How does an antibody hold a helical surface where oily side chains sit right beside charged ones? Leucine, isoleucine and methionine favor burial, while aspartate and glutamate need water or a polar partner. That was the problem posed by our target, a carrier domain-containing protein from an unclassified Azospirillum. Every structure and binding effect I describe was predicted by computation, and none was measured at the bench.

The target sequence: MIVTQLVATVLKVEPSSVTSETSMKTTPEWDSLRHMELILAIEDRFGLILDGDEIACMTTVGSIHDVLRLKGVMQ

The starting antibody Fv, heavy and light variable domains: VH: EVQLVQSGAEVKKPGESLRISCKGSGYTFTMFDISWVRQMPGKGLEWMGRIDPEDSDTNYSPSFQGHVTLSADKSISTAYLQWSSLKASDTAIYYCARSVKGFGGTFDSWGQGTLVTVSS VL: DIQMTQSPSSLSASVGDRVTITCRASQSIERFLNWYQQKPGKAPKLLIYAANRLQSGVPSRFSGRLSGTDFTLTISSLQPEDFATYYCQQFIDTPYTFGQGTKVEIK

Modelled complex:
């Protein structure tokens, strides 16, 4: 929900088009610059500092949720 | 522990070929890009190019396009920098460095460097 | 290519001093700037990414700021181990480019 909103906002796409399978590989709007913006938005929203290994896993909406659950900031 | 271990120093003559290596450990090698950075004696840092080890997708700096070749063997977690014909001006320290895909230019771990000396 | 201009080229300071290094981009790079420390004979080490984000394991005396195309690295209380050369680097567009470096010497 909050991740879906952040993704839709940063990528400038419709929130209804964002699913757990939405990925950097398959979404043209999700380029390198937008990815950096998204990671920073997530860090700011959840009060986190993400390391390179965590960020490397965060290439789909689903994997973003998984990392956030592992960090203890999401159910 | 993330480590990038590079092959040893090289002494070569102009016109010779060379391939140096960078072996990653302590992380999933194919989840990160590998970049190569040159540091000429007494000079600053120059980005040469990057490779995605998963599919070998490669970008070169215009200054190095056509002069060097980047490659990777993901089965042994190793990236390579290669010259087909060295020049004296290739004398430098060469670093490999990893970056998160999509964070392309942020180098969070570096190899120890490989000194390449090219002289007649 | 985006040029990164650092100042000063070198400086000398005493242990405990507040040190500021500046880096100017030739065009807008938003916040896509990194700071590295390089000690003699060693590989560079990432200190700060995205202008002001402190890399894990880096002491809190290091900080980064941005204003437009001007970026600063500050060491709030210089320590003997901070003797090094510092580089800024933009990563908004390829080729990624570094500043020329700032050598910090301890008096």
């Amino acid at each position: 929900m909050i991740v879906t909103q952040l993704v839709a906002t940063v990528l400038k796409v419709e929130p209804s088009s964002v699913t757990s399978e939405t990925s950097m590989k398959t979404t043209p709007e999700w380029d390198s610059l937008r990815h950096m913006e998204l990671i920073l938005a997530i860090e700011d929203r959840f009060g986190l500092i993400l390391d390179g290994d965590e960020i490397a896993c965060m290439t789909t909406v689903g994997s973003i949720h998984d990392v956030l659950r592992l960090k203890g900031v999401m159910q | 522990e993330v480590q990038l271990v590079q092959s040893g120093a090289e002494v070569k003559k102009p016109g010779e070929s060379l391939r140096i290596s960078c072996k990653g450990s302590g992380y999933t090698f194919t989840m990160f890009d590998i970049s190569w950075v040159r540091q000429m004696p007494g000079k600053g840092l120059e980005w040469m190019g990057r490779i995605d080890p998963e599919d070998s997708d490669t970008n070169y700096s215009p200054s190095f396009q056509g002069h060097v070749t980047l490659s990777a063997d993901k089965s042994i977690s190793t990236a390579y920098l290669q010259w087909s014909s060295l020049k004296a001006s290739d004398t430098a320290i060469y670093y490999c460095a990893r970056s998160v895909k999509g964070f392309g230019g942020t180098f969070d771990s570096w190899g120890q460097g490989t000194l390449v000396t090219v002289s007649s | 290519d985006i040029q990164m201009t650092q100042s000063p080229s070198s400086l000398s300071a005493s242990v405990g001093d507040r040190v500021t290094i500046t880096c100017r981009a030739s065009q807008s790079i938003e916040r896509f700037l990194n700071w590295y420390q390089q000690k003699p004979g060693k590989a560079p080490k990432l200190l700060i990414y995205a202008a002001n984000r402190l890399q894990s394991g880096v002491p809190s005396r290091f900080s980064g700021r941005l204003s437009g195309t001007d970026f600063t690295l500050t060491i709030s209380s210089l320590q003997p181990e901070d003797f090094a050369t510092y580089y800024c680097q933009q990563f908004i567009d390829t080729p990624y480019t570094f500043g020329q470096g700032t050598k910090v010497e301890i008096k």

I number residues sequentially along each chain, without an antibody numbering scheme. At the start, heavy F103 lay against target H35, M36, I39 and I55, while heavy M31, F32 and V100 covered the stretch from target G52 to C57. The light chain met target L33, M36 and L40. Salt bridges joined heavy R98 to target D53, and light R53 to target E43 and D44. Each mutant was compared with the parent sequence, meaning the best design up to that point.

The binder with heavy G102F and light F32D was predicted to underperform the parent sequence by a wide margin. The glycine had grazed target M24, S32 and H35, and light F32 had rested on target L33 and M36. The mutant could not be placed reliably. A carboxylate facing those oily residues was a plausible cost, but the two mutations were not separated.

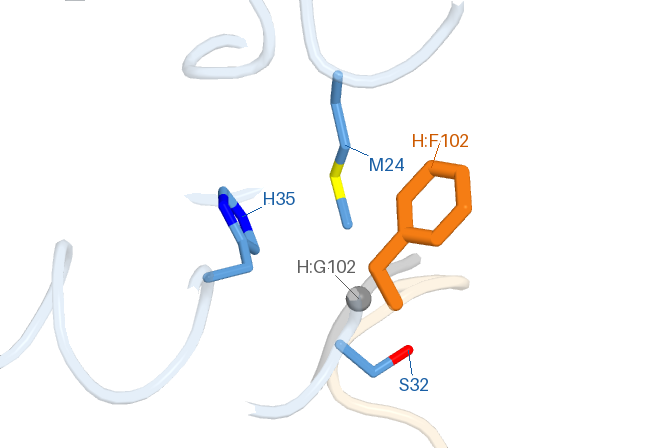
Heavy G102F beside target M24, S32 and H35, with the old side chain gray, the new one orange and target residues blue. Each close-up shows one of several predicted models, with close polar atoms joined by dashes; only those that persist from model to model count as bonds in the text.

Given heavy F32Y/V100N, the binder was expected to bind the target worse. Heavy F32 had covered target G52, D53 and A56, and V100 had covered G52, I55 and A56. Both mutations added polarity over a mostly nonpolar patch, which may have been the trouble, although the mutant's pose was too uncertain to tell.

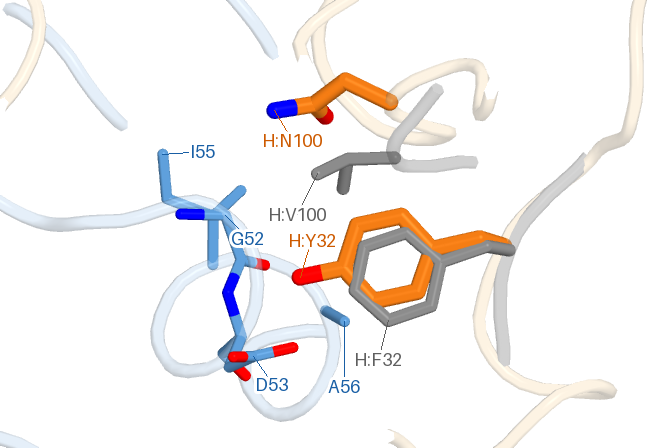
Heavy F32Y/V100N laid onto the earlier design's pose, near target G52, D53, I55 and A56.

Taken on its own, heavy M31N appeared neutral for predicted binding. Methionine had leaned on target A56 and C57, whereas the shorter asparagine only brushed A56. That hydrophobic contact seemed to be worth little, and the parent sequence stayed.

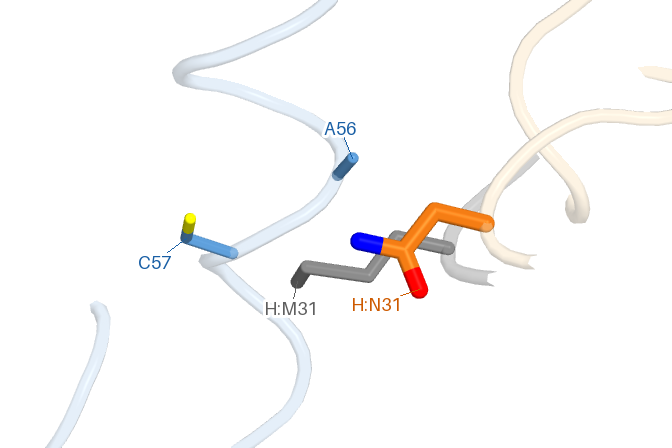
Heavy M31N with target A56 and C57.

The mutant with heavy G102P and light R31N was modelled as binding less tightly than the parent sequence. It gave no trustworthy pose. Proline might have strained the loop near target M24, S32 and H35, or asparagine might have missed the contact that light R31 made with target L40.

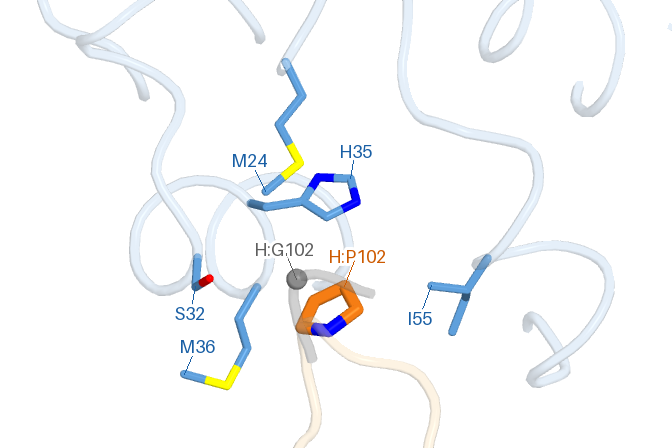
Heavy G102P among target M24, S32, H35, M36 and I55.

The heavy G102W mutant's affinity was estimated to be close to that of the parent sequence. Tryptophan settled against target M24 and made a backbone hydrogen bond with S32, while light I92 lost its hold on target L33. So there was room for a large ring, but no net advantage, and it was not kept.

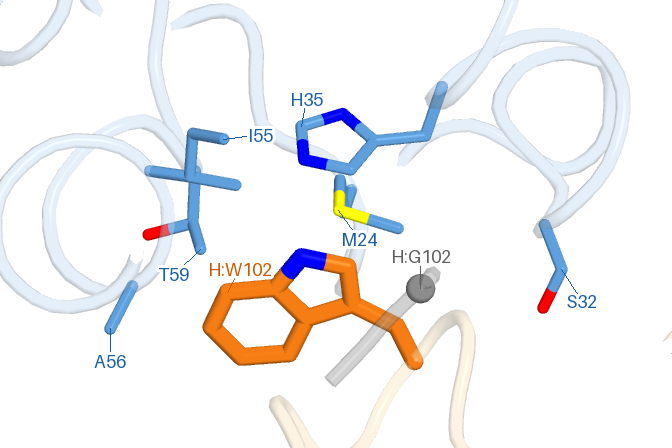
Heavy G102W with target M24, S32, H35 and their neighbors.

With heavy Y27H and light R53W, the prediction left the parent sequence the better binder. Heavy Y27 had only skimmed target D53, but light R53 had lain across target L40 and paired with E43 and D44. Tryptophan could not replace those salt bridges. Still, no dependable pose emerged, and the histidine may have shared the blame.

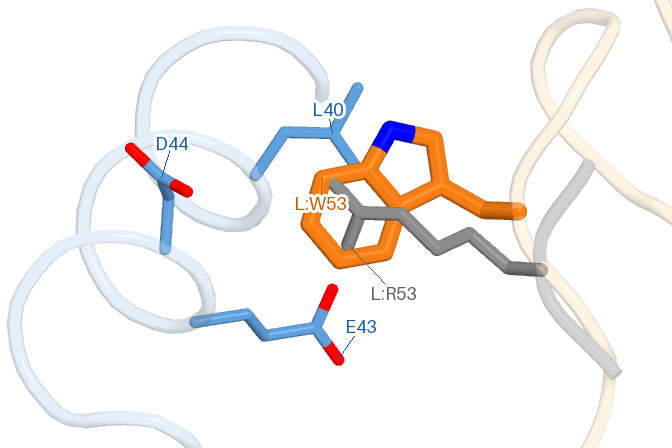
Light R53W facing target L40, E43 and D44.

The binder with heavy D108T was predicted to fall behind the parent sequence. The aspartate had hardly reached target G52, and the mutant's placement was uncertain, so the contacts did not explain this. An aspartate here often supports the base of CDR-H3, and threonine may have disturbed that support.

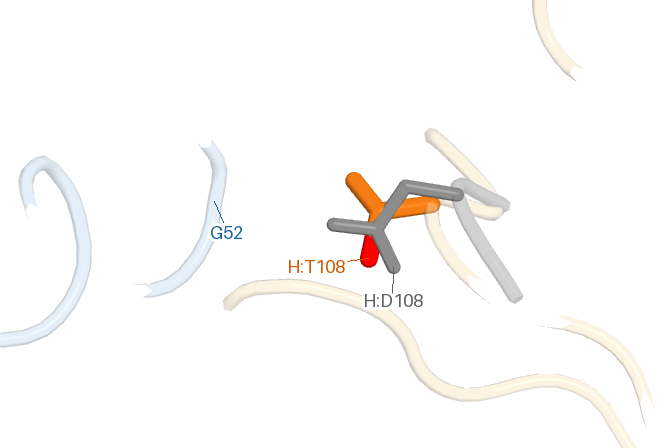
Heavy D108T near target G52.

Given light R31Y, the binder was expected to bind no differently. Tyrosine lay against target L40 as arginine had, although light I92 slipped away from target L33. The positive charge seemed dispensable here, and the parent sequence was retained.

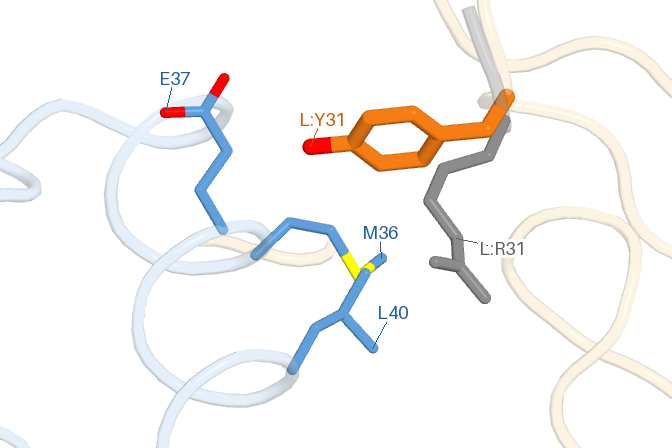
Light R31Y with target M36, E37 and L40.

By itself, light I92M appeared to leave predicted binding unchanged. Isoleucine had touched target L33, and methionine found no lasting partner. That suggested a contact of little value, and again the parent sequence stood.

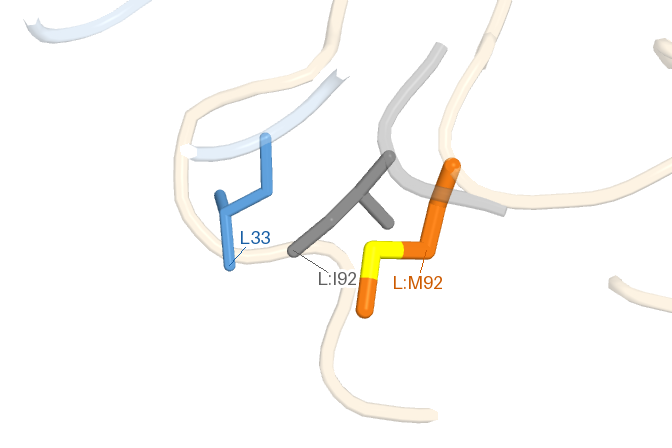
Light I92M beside target L33.

The heavy G102N mutant was modelled as binding more tightly, and it became the parent sequence. Where glycine had only grazed the target, asparagine nestled against M24, while light I92 gave up target L33. Tryptophan had also reached M24 without benefit, so that contact alone was not the explanation. Perhaps a compact polar side chain better suited the loop's shape and the nearby target S32 and H35.

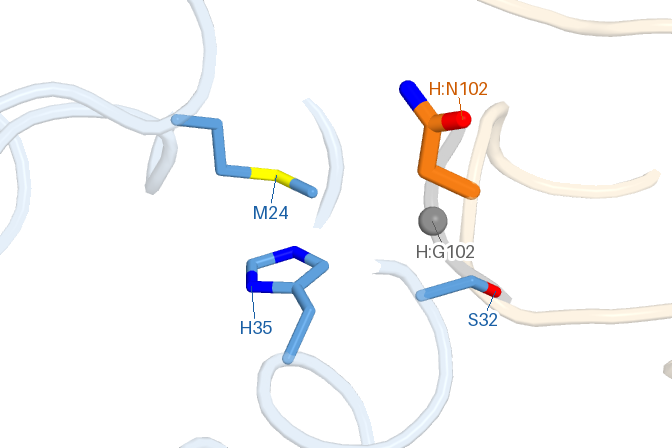
Heavy G102N with target M24, S32 and H35.

The light R31L mutant's affinity was estimated to be near that of the new parent sequence, and it was set aside. Leucine met target L40, just as arginine and tyrosine had. Apparently any of the three offered enough hydrocarbon surface.

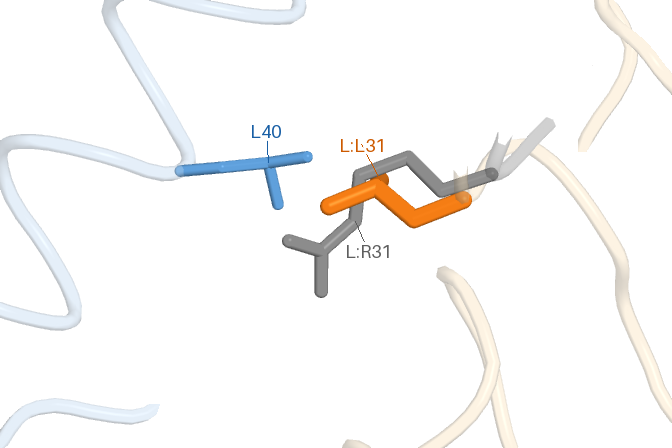
Light R31L against target L40.

With heavy M31N, now on top of heavy G102N, the parent sequence was predicted to be far outperformed, and this mutant replaced it. Asparagine gave up methionine's contact with target C57, kept A56, and hydrogen-bonded to D53. Heavy R98 lost its salt bridge to D53, and heavy F32 let go of D53 and A56. Meanwhile light F32 reached target E37, and light F91 reached L33.

Remember that the same mutation had been neutral earlier. The backgrounds differed only at heavy 102, so I inferred that the asparagine there allowed a slightly different seating, in which the new amide could reach D53.

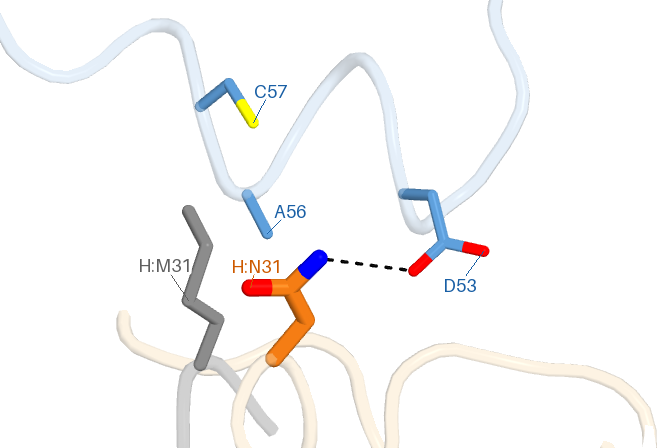
Heavy M31N with target D53, A56 and C57.

The binder with heavy Y27R was predicted to do far worse than the parent sequence. You might have expected arginine to pair with target D53, which tyrosine had skimmed, but it made no persistent target contact. So small a change in contacts did not explain the drop. The ring may have been bracing CDR-H1, the loop carrying heavy N31.

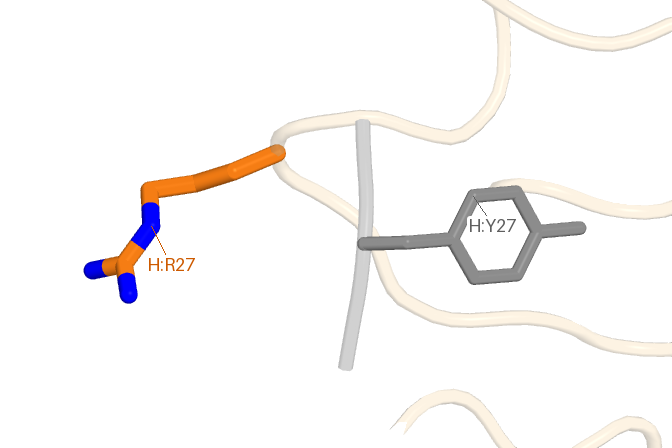
Heavy Y27R, with the old binder laid onto the new pose and no target residue close enough to draw.

Given heavy Y27S/G104E, the binder was predicted to bind more weakly. Serine still skimmed target D53, and glutamate turned glycine's faint contact with target S32 into a hydrogen bond, while light Y49 lost target M36. The new bond evidently did not make up for the costs, which might have included the missing ring or the loss of a flexible glycine.

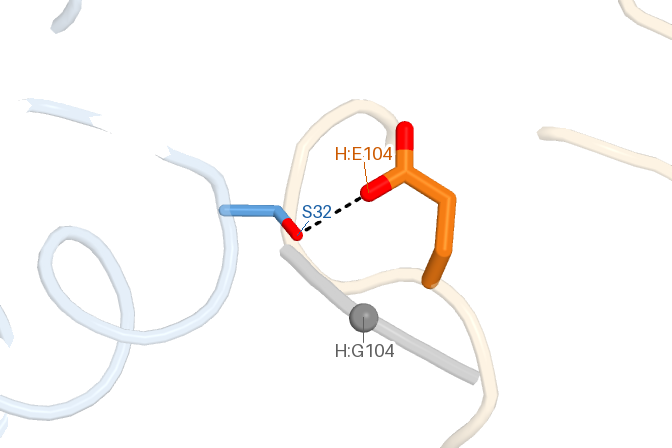
Heavy G104E beside target S32.

Taken together, heavy Y27L and light Y49S appeared to disfavor predicted binding strongly. Neither new residue held on to the target, whereas light Y49 had rested on M36. The hydrogen bond from heavy N31 to target D53 vanished, as did the contact of heavy F103 with target H35 and a salt bridge from light E30 to target R34. Heavy R98 regained target D53, and light R31 and A50 met target L40, but this apparent reseating did not compensate. I could not divide the loss between the two tyrosines.

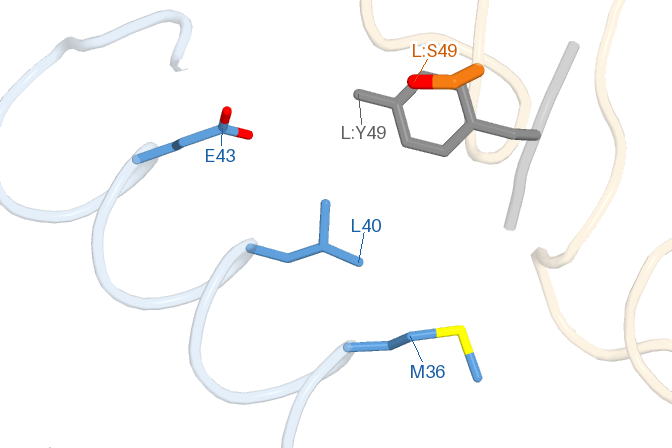
Light Y49S with target M36, L40 and E43.

The heavy V100I/F103Y mutant was modelled as binding more tightly, and it took over as the parent sequence. Isoleucine kept valine's partners, target G52, I55 and A56, and tyrosine kept phenylalanine's, H35, M36, I39 and I55. Light Y49 lost target M36. Slightly larger side chains may have filled the same spaces more snugly, though neither mutation was tested alone.

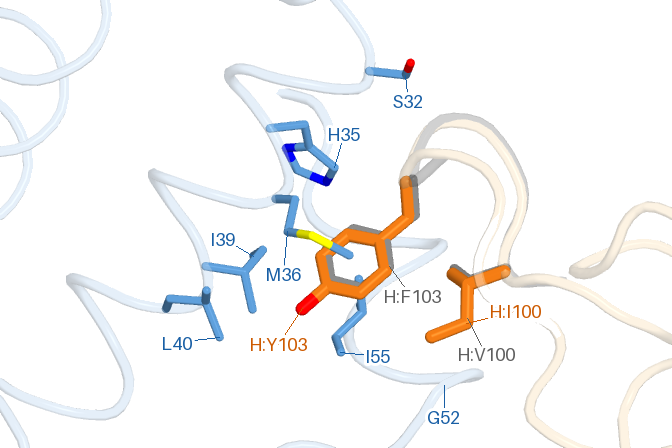
Heavy V100I/F103Y against target H35, M36, I39, G52, I55 and their neighbors.

The light F32L mutant's affinity was estimated to be far lower than that of the parent sequence. Phenylalanine had spanned target L33 and E37, while leucine met L33 and M36. Light E30 traded its salt bridge with target R34 for contact with L33, light Y49 lost L40, and light F91 lost L33, although heavy F32 regained target D53. Hydrophobicity alone seemed insufficient, and the flat ring probably helped position its neighbors. That also fitted the earlier mutant with aspartate here.

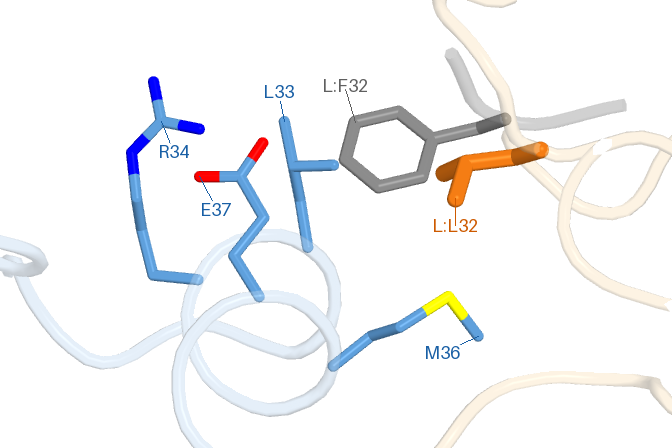
Light F32L with target L33, R34, M36 and E37.

With light I92S, the parent sequence was predicted to be matched, and so it stayed. Isoleucine by then only grazed target L33, and serine did the same, while light Y49 lost target L40. As with methionine, the side chain here seemed to matter little.

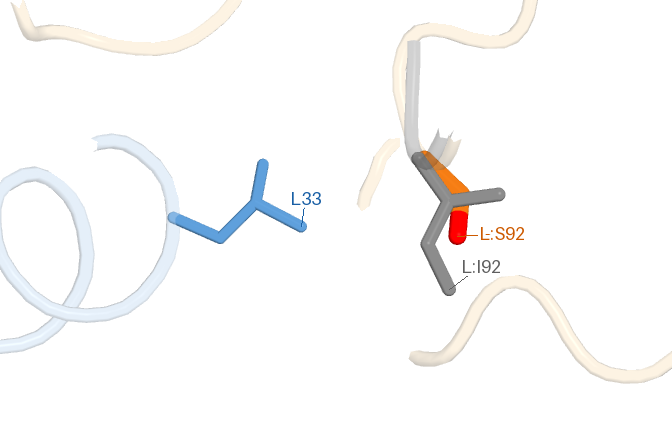
Light I92S near target L33.

The best design overall carried heavy M31N/V100I/G102N/F103Y with the light chain unchanged. It was predicted to bind far better than the starting antibody, and its interface was modelled with confidence.

The final sequence: VH: EVQLVQSGAEVKKPGESLRISCKGSGYTFTNFDISWVRQMPGKGLEWMGRIDPEDSDTNYSPSFQGHVTLSADKSISTAYLQWSSLKASDTAIYYCARSIKNYGGTFDSWGQGTLVTVSS VL: DIQMTQSPSSLSASVGDRVTITCRASQSIERFLNWYQQKPGKAPKLLIYAANRLQSGVPSRFSGRLSGTDFTLTISSLQPEDFATYYCQQFIDTPYTFGQGTKVEIK

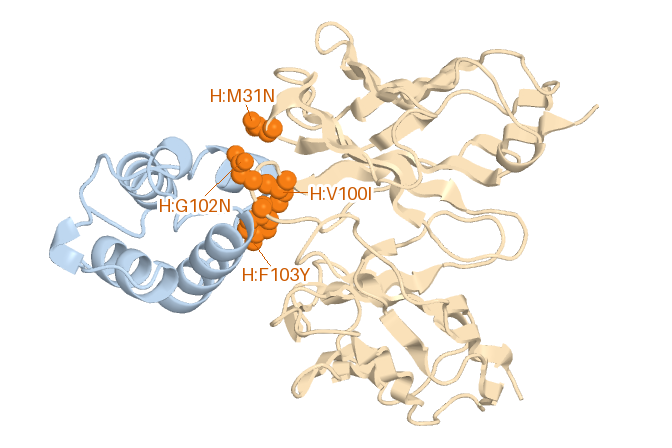
The final complex, with the target pale blue, the binder pale orange and side chains that differ from the start as orange spheres.

So what did this target want? At the center, the predictions favored a nonpolar branched residue at heavy 100 over target G52, I55 and A56, and an aromatic ring at heavy 103 against H35, M36, I39 and I55, with isoleucine and tyrosine the best pair tried. At the edges they favored asparagine at heavy 102 beside target M24 and, in its company, asparagine at heavy 31 bonding to target D53. The final model also held D53 through a backbone hydrogen bond with heavy T28.

On the light chain, they favored keeping phenylalanine at 32 over target L33 and E37. Light F91 covered target L33 and M36, light Y49 covered L40, and salt bridges ran from light E30 to target R34 and from light R53 to E43 and D44, though none of these was changed alone. Light 31 and 92 tolerated several side chains without gain.

The predictions argued against replacing light F32, heavy Y27 or heavy D108, even though the last two scarcely met the target. Less certainly, because these came in pairs, they discouraged added polarity at heavy 32 and 100, proline at heavy 102, glutamate at heavy 104, and the removal of light Y49 or R53. Overall, they favored modest changes that kept the oily center covered and offered the acidic rim well-placed polar partners.